# Editing a minibinder against a DUF1854 protein

The target is a bacterial protein containing a DUF1854 domain. Its binding site combines a helix near the start of the chain, a patch of strands and the neighbouring loops.

Target sequence: MEQEYALKQELNLLDPKGLRLFIDEFEDLTLDMKDRGTFKPVTAMRAFPITDRDRFIILKDQEGQEIGIVRDASDLDPKSRAALIAELERVYFMPKITFVHNIEEQFHIPKWEVETDRGPRVFEIRSGRHNQDLRSLGSGRILIRDADGNQYEIPDYRKLDPVSQTLIESQI

Starting binder, 65 residues: SMTEKEQLIQTLSTLQLLIQLIKLEVKKVPVEDKEKKEEKEEQIIELENFYAYNESMLAMVEAAQ

A model of the two together, with the target as the first chain:
Amino acid sequence: MEQEYALKQELNLLDPKGLRLFIDEFEDLTLDMKDRGTFKPVTAMRAFPITDRDRFIILKDQEGQEIGIVRDASDLDPKSRAALIAELERVYFMPKITFVHNIEEQFHIPKWEVETDRGPRVFEIRSGRHNQDLRSLGSGRILIRDADGNQYEIPDYRKLDPVSQTLIESQI
Amino acid sequence: SMTEKEQLIQTLSTLQLLIQLIKLEVKKVPVEDKEKKEEKEEQIIELENFYAYNESMLAMVEAAQ
Repeated sequence: MEQEYALKQELNLLDPKGLRLFIDEFEDLTLDMKDRGTFKPVTAMRAFPITDRDRFIILKDQEGQEIGIVRDASDLDPKSRAALIAELERVYFMPKITFVHNIEEQFHIPKWEVETDRGPRVFEIRSGRHNQDLRSLGSGRILIRDADGNQYEIPDYRKLDPVSQTLIESQI
Repeated sequence: SMTEKEQLIQTLSTLQLLIQLIKLEVKKVPVEDKEKKEEKEEQIIELENFYAYNESMLAMVEAAQ
């Protein structure tokens, strides 16, 4: 209880009502704080880029100094939340697979034909005894790394159409 | 402006505090809620990997001096 309070104080958790975030005309993230003025450009970093992408977002100023941490992006006003999420999506580019047309193996290499939120993709995955390139992370979440090093996400494969589910299940 | 070394040290400090916080949160999870406990343990592993990555980067920066 008292230890947790001290930790939260040292973490510099920002008051979500005391800040505003927006993308300026130069496409830079800008932070206005009620008590500390304006920071631009601001960079954003996820503490949990895989497991908790919208919580504990570390903000840094132009000089690399930590400004503070957004505990949960959902606590921000809608415009600030949209700006922060847009910046994070730009920095952490990872297309989300929305449909799987086909998965077939040629020469022992799985080939995926998919739709994503960033357009259609066709890619190959390296196969191996320890398949680090196709990871099931619980709750239906799957991360994929293709042979060229690009990354893709399926947020919850159980919500996709039945054909996509069957194809994906054959690979996990 | 902050040096690369100073930035890495600051990031390591922040990650250590986050690790301690999530470990305290794990203690609050009811014993019967295995899914939530596993979720937070995965978060701890993710932070520890991130910490180790930044720690190796700091070692590289220090070795280059």

The binder meets this site with two helices, the first holding positions 10 to 28 and the second positions 35 to 57. Every structure and outcome here is a model's prediction, not a laboratory measurement. Each mutant is compared with the template, the best design so far, and edited positions always belong to the binder.

## E to M at position 35, F to I at position 50

Problem: E35 grazes target S139, and F50 rests on target M45. How does this mutant's affinity compare?

Solution: Predicted affinity is roughly unchanged, so the template stays. M35 finds no steady partner, while I50 shifts to target A47 and P49, perhaps trading one nonpolar contact for another.

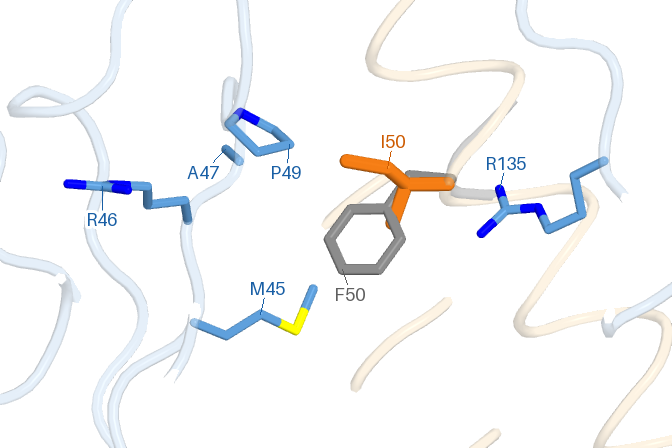
F to I at position 50 near target M45, A47 and P49, with the old side chain gray, the new orange and target residues blue. In every panel, a dashed line is a polar contact in that particular model; the text goes by what most predictions agree on, which may be fewer bonds.

## Q to R at position 10, I to V at position 22

Problem: Q10 lies against target E66 and hydrogen-bonds to its backbone, while I22 touches target F48. Is this mutant a weaker binder?

Solution: Yes, it is predicted to be much weaker. R10 loses the backbone bond without gaining a salt bridge, which may be the cost. V22 still reaches target F48.

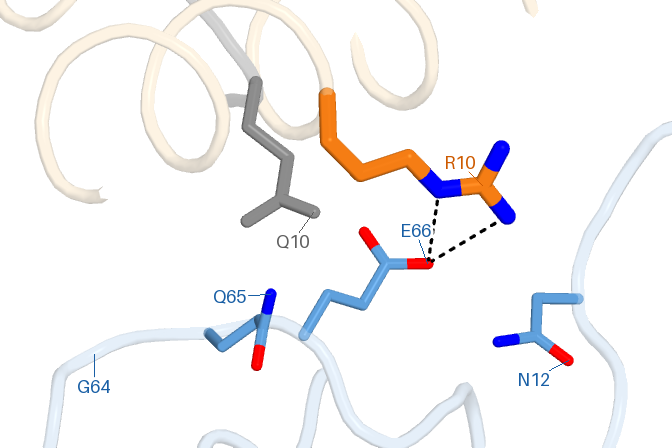
Q to R at position 10, near target Q65 and E66.

## T to N at position 14, L to F at position 21

Problem: T14 touches target I58 and hydrogen-bonds to target E66, and L21 sits on target F56. Would you expect a looser hold?

Solution: Yes, the predicted hold loosens greatly, and no reliable pose emerges. Losing threonine's methyl group or crowding in a ring could be responsible.

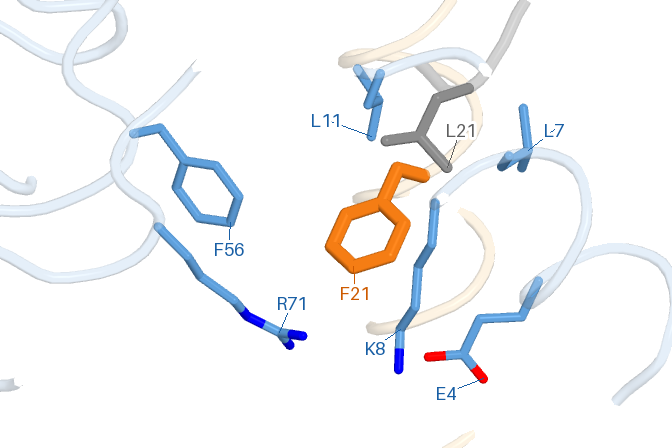
L to F at position 21, near target L11 and F56.

## E to P at position 4, Q to E at position 43

Problem: Binder E4 has no steady partner, while Q43 touches target F48 and hydrogen-bonds to target D52. Is this a step backward?

Solution: Yes, predicted binding worsens. E43 gains a salt bridge to target R55 but puts negative charge beside target D52, a plausible penalty. P4 stays clear of the target, though it could affect the helix.

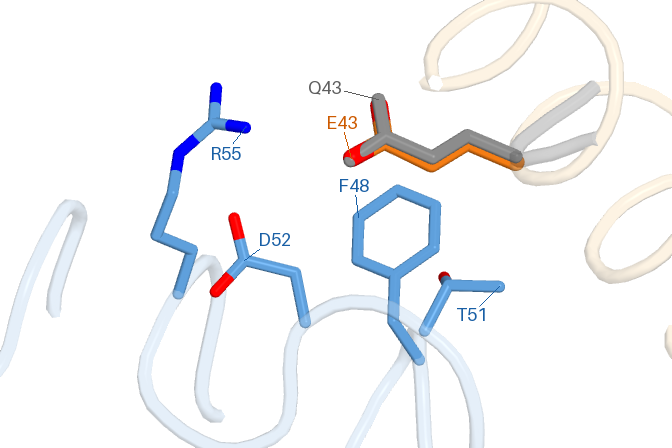
Q to E at position 43, near target D52 and R55.

## L to I at position 24, E to M at position 46

Problem: L24 touches target Q3 and E4. E46 nestles against target F48, I50 and T51, hydrogen-bonding to the backbone of I50 and T51 and to the T51 side chain. Does affinity rise?

Solution: No, predicted affinity falls sharply. I24 keeps its partners, but M46 merely leans on target P49 and I50. The lost hydrogen bonds are the likely cause.

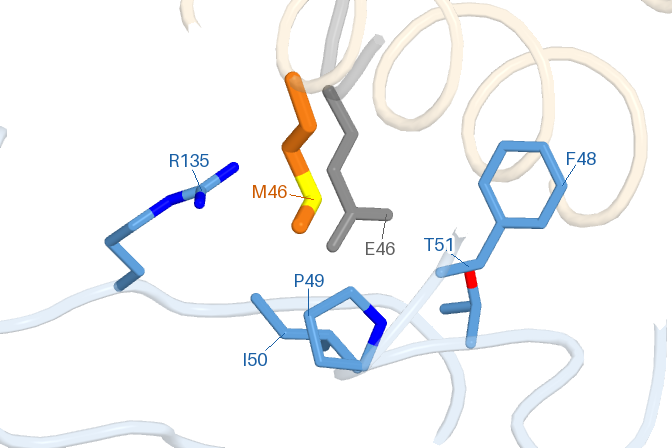
E to M at position 46, near target P49, I50 and T51.

## Q to F at position 10, E to K at position 46

Problem: Q10 bonds to the backbone of target E66, and E46 to the target's I50–T51 loop. How does affinity compare after these edits?

Solution: Predicted affinity is far lower, with no dependable pose. Neither new side chain can accept a hydrogen bond, so both anchors are probably lost.

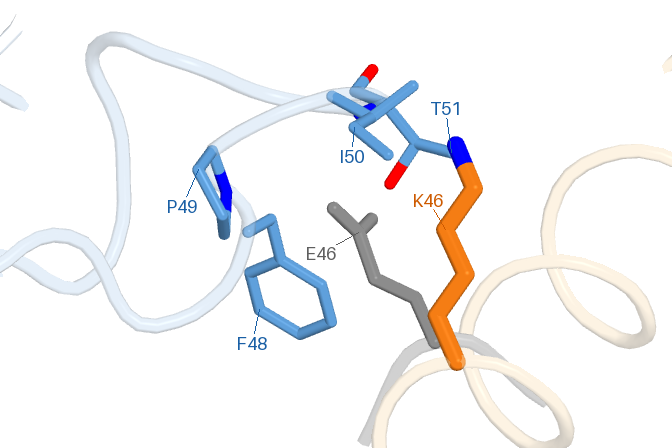
E to K at position 46, near target I50 and T51.

## E to F at position 42, F to E at position 50

Problem: E42 brushes target T51 and L137, and F50 rests on target M45. Is this mutant weaker?

Solution: Yes, it is predicted to be weaker. F42 settles on target T51 and E50 on target P49. A charge without a partner may be costly there, but the contacts do not settle it.

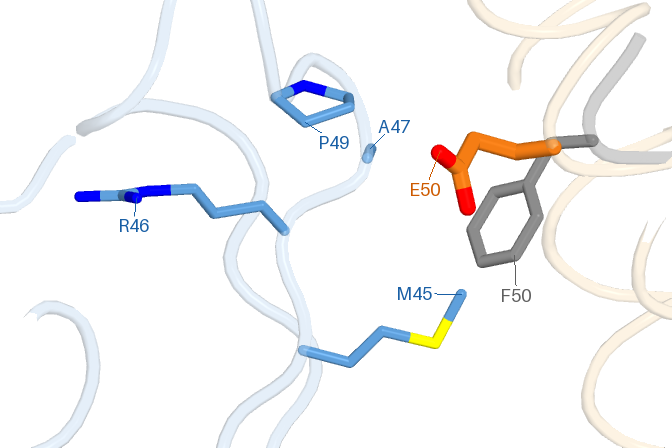
F to E at position 50, near target M45 and P49.

## Q to L at position 10, E to V at position 25

Problem: Q10 bonds to target E66, and E25 forms a salt bridge with target R71. Does the hold loosen?

Solution: Yes, the predicted hold is far looser and the pose uncertain. Both edits remove polar groups, and valine also favors helices less, so either could matter.

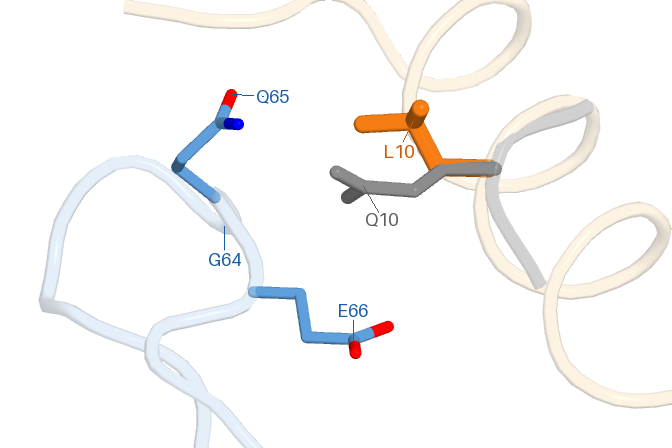
Q to L at position 10, near target Q65 and E66.

## Q to L at position 10, L to Q at position 47

Problem: Q10 bonds to target E66, and L47 lies against target A47 and F48. Is this exchange a step backward?

Solution: Yes, predicted binding worsens greatly, with no reliable pose. Each position plausibly receives the wrong chemistry: leucine cannot make the hydrogen bond, and glutamine suits a nonpolar patch poorly.

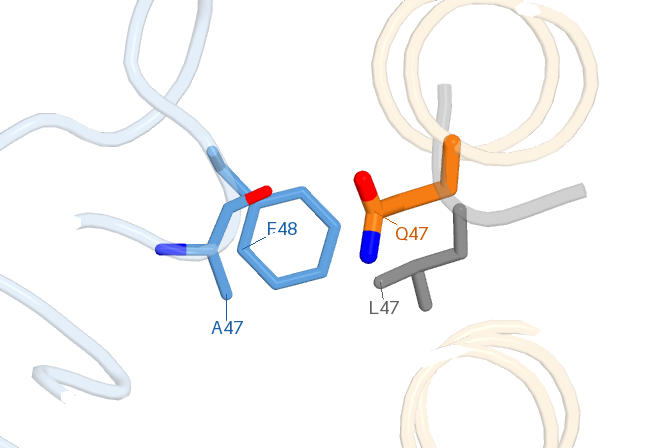
L to Q at position 47, near target A47 and F48.

## Q to N at position 43, E to D at position 46

Problem: Q43 touches target F48 and bonds to target D52, while E46 bonds to target I50 and T51. Do these edits gain affinity?

Solution: Yes, predicted affinity improves, and this mutant becomes the template. D46 preserves the loop bonds, N43 adds one to target T51, and binder L15 now reaches target A47. Side chains one carbon shorter may let the binder sit closer, though neither edit is tested alone.

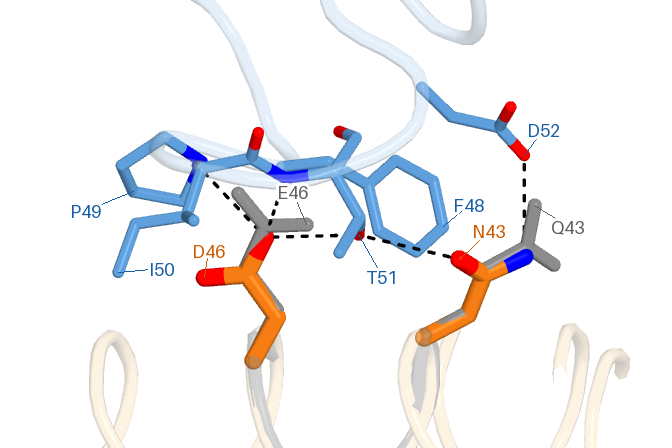
Q to N at position 43 and E to D at position 46, near target F48, T51 and D52.

## N to D at position 43, F to G at position 50

Problem: N43 bonds to target T51 and D52, and F50 now touches target A47 and P49. How does this mutant's affinity compare?

Solution: Predicted affinity is far lower, and the pose is unresolved. D43 may repel target D52, as suspected for E43, while glycine removes a side chain and may loosen the helix.

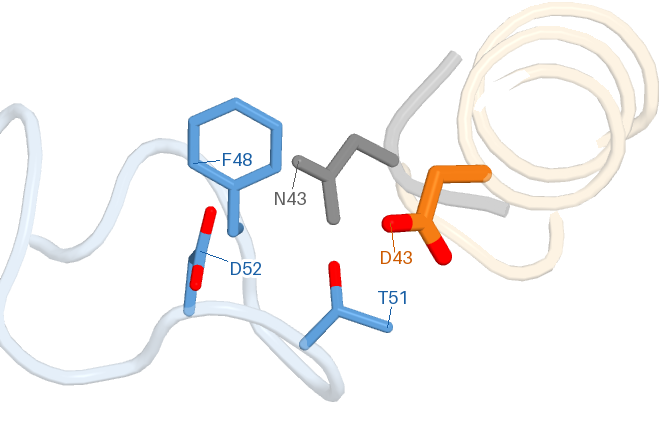
N to D at position 43, near target T51 and D52.

## L to F at position 15, L to Y at position 17

Problem: L15 touches target A47, and L17 touches target E10 and L11. Is this a weaker binder?

Solution: Yes, the prediction is much weaker, with no trustworthy pose. The rings may be too bulky for spaces that leucine fills.

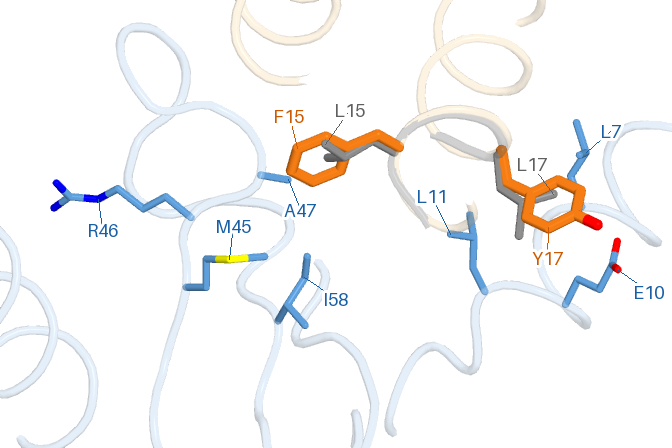
L to F at position 15 and L to Y at position 17, near target A47, E10 and L11.

## K to R at position 28, M to L at position 57

Problem: K28 forms a salt bridge with target E4, and M57 has no steady target partner. Would you expect the hold to loosen?

Solution: Yes, the predicted hold loosens greatly and the pose becomes uncertain. Both edits are conservative, and the contacts do not explain the loss.

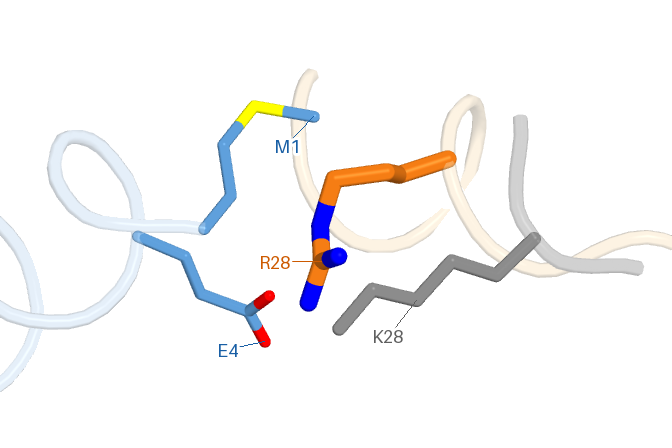
K to R at position 28, near target M1 and E4.

## L to M at position 17, D to F at position 46

Problem: L17 lies against target E10 and L11, and D46 bonds to target I50 and T51. Is this a step backward?

Solution: Yes, a large one in the prediction, with no dependable pose. Phenylalanine cannot supply the loop's hydrogen bonds, a likelier cause than the milder edit at position 17.

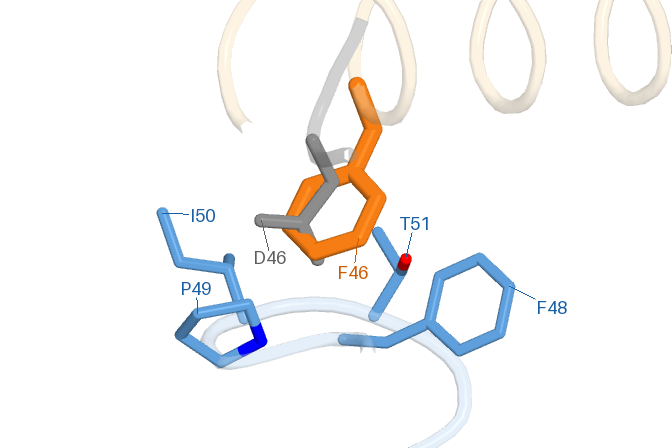
D to F at position 46, near target F48, I50 and T51.

## Q to E at position 10, D to E at position 46

Problem: Q10 bonds to the backbone of target E66, and D46 to target I50 and T51. Does affinity improve?

Solution: No, predicted affinity drops steeply. Those bonds survive, but E10 puts negative charge beside target E66. Binder L15 also loses target A47, and binder F50 loses target P49. Repulsion and the longer side chain at position 46 may both contribute.

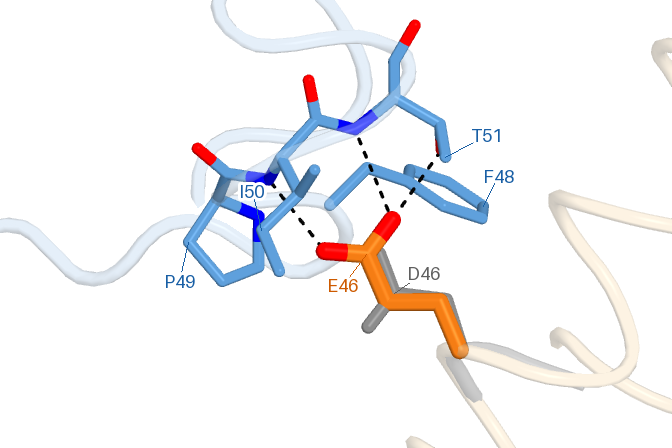
D to E at position 46, near target P49, I50 and T51.

## L to V at position 21, D to N at position 46

Problem: L21 touches target E4, K8 and F56, and D46 bonds to target I50 and T51. How does affinity compare?

Solution: Predicted affinity is far lower, with no reliable pose. Valine may fall short of its partners, and a neutral amide may hold the loop's backbone less well than a carboxylate.

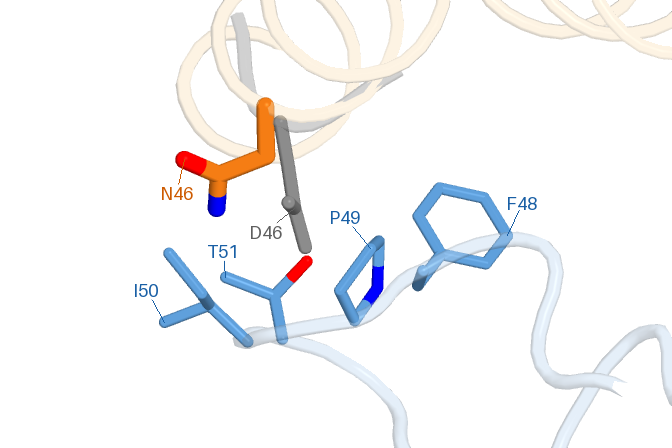
D to N at position 46, near target I50 and T51.

## E to Q at position 25, F to N at position 50

Problem: In this template, E25 sits near the like-charged target E4, and F50 touches target A47 and P49. Is the mutant weaker?

Solution: No, it is predicted to be stronger and becomes the template. Q25 hydrogen-bonds to target E4. N50 bonds to the backbone of target R46 and A47 while still touching P49. Relieved repulsion and new backbone bonds may share the credit.

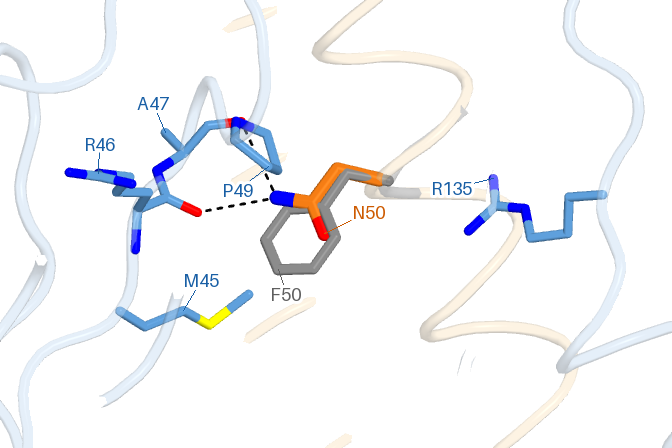
F to N at position 50, near target R46, A47 and P49.

## What this target wants

The best design carries Q25, N43, D46 and N50. Its interface is modelled with confidence, and it is predicted to bind far better than the starting binder.

Final sequence: SMTEKEQLIQTLSTLQLLIQLIKLQVKKVPVEDKEKKEEKEENIIDLENNYAYNESMLAMVEAAQ

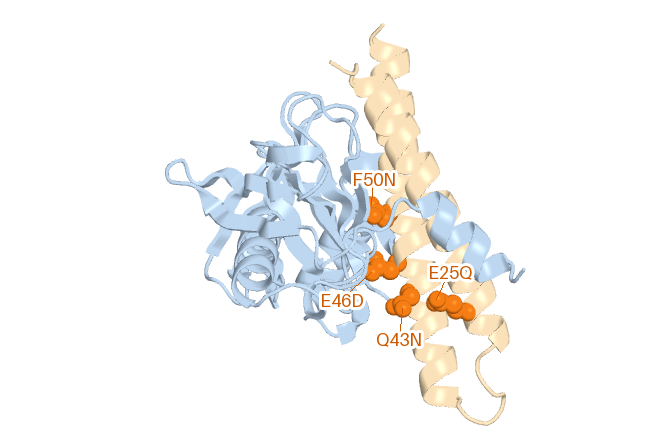
The final complex, with the target pale blue, the binder pale orange and the changed side chains as orange spheres.

Because the edits come in pairs, preferences at single positions are inferences. On the binder's second helix, the predictions favor short polar side chains: aspartate at 46 for the target's I50–T51 loop, asparagine at 43 for target T51, and asparagine at 50 for the backbone of target R46 and A47.

On the first helix, they favor Q10 and T14 against target E66, with Q25 and K28 against target E4. Nonpolar contact comes from the binder's leucines at 15, 17, 18, 21, 24 and 47 and its I22, which together cover target L7, L11, A47, F48 and F56.

The predictions argue against acids at binder positions 10, 25 and 43, which face acidic target residues, against rings in place of the leucines at 15, 17 and 21, and against giving up the carboxylate at 46.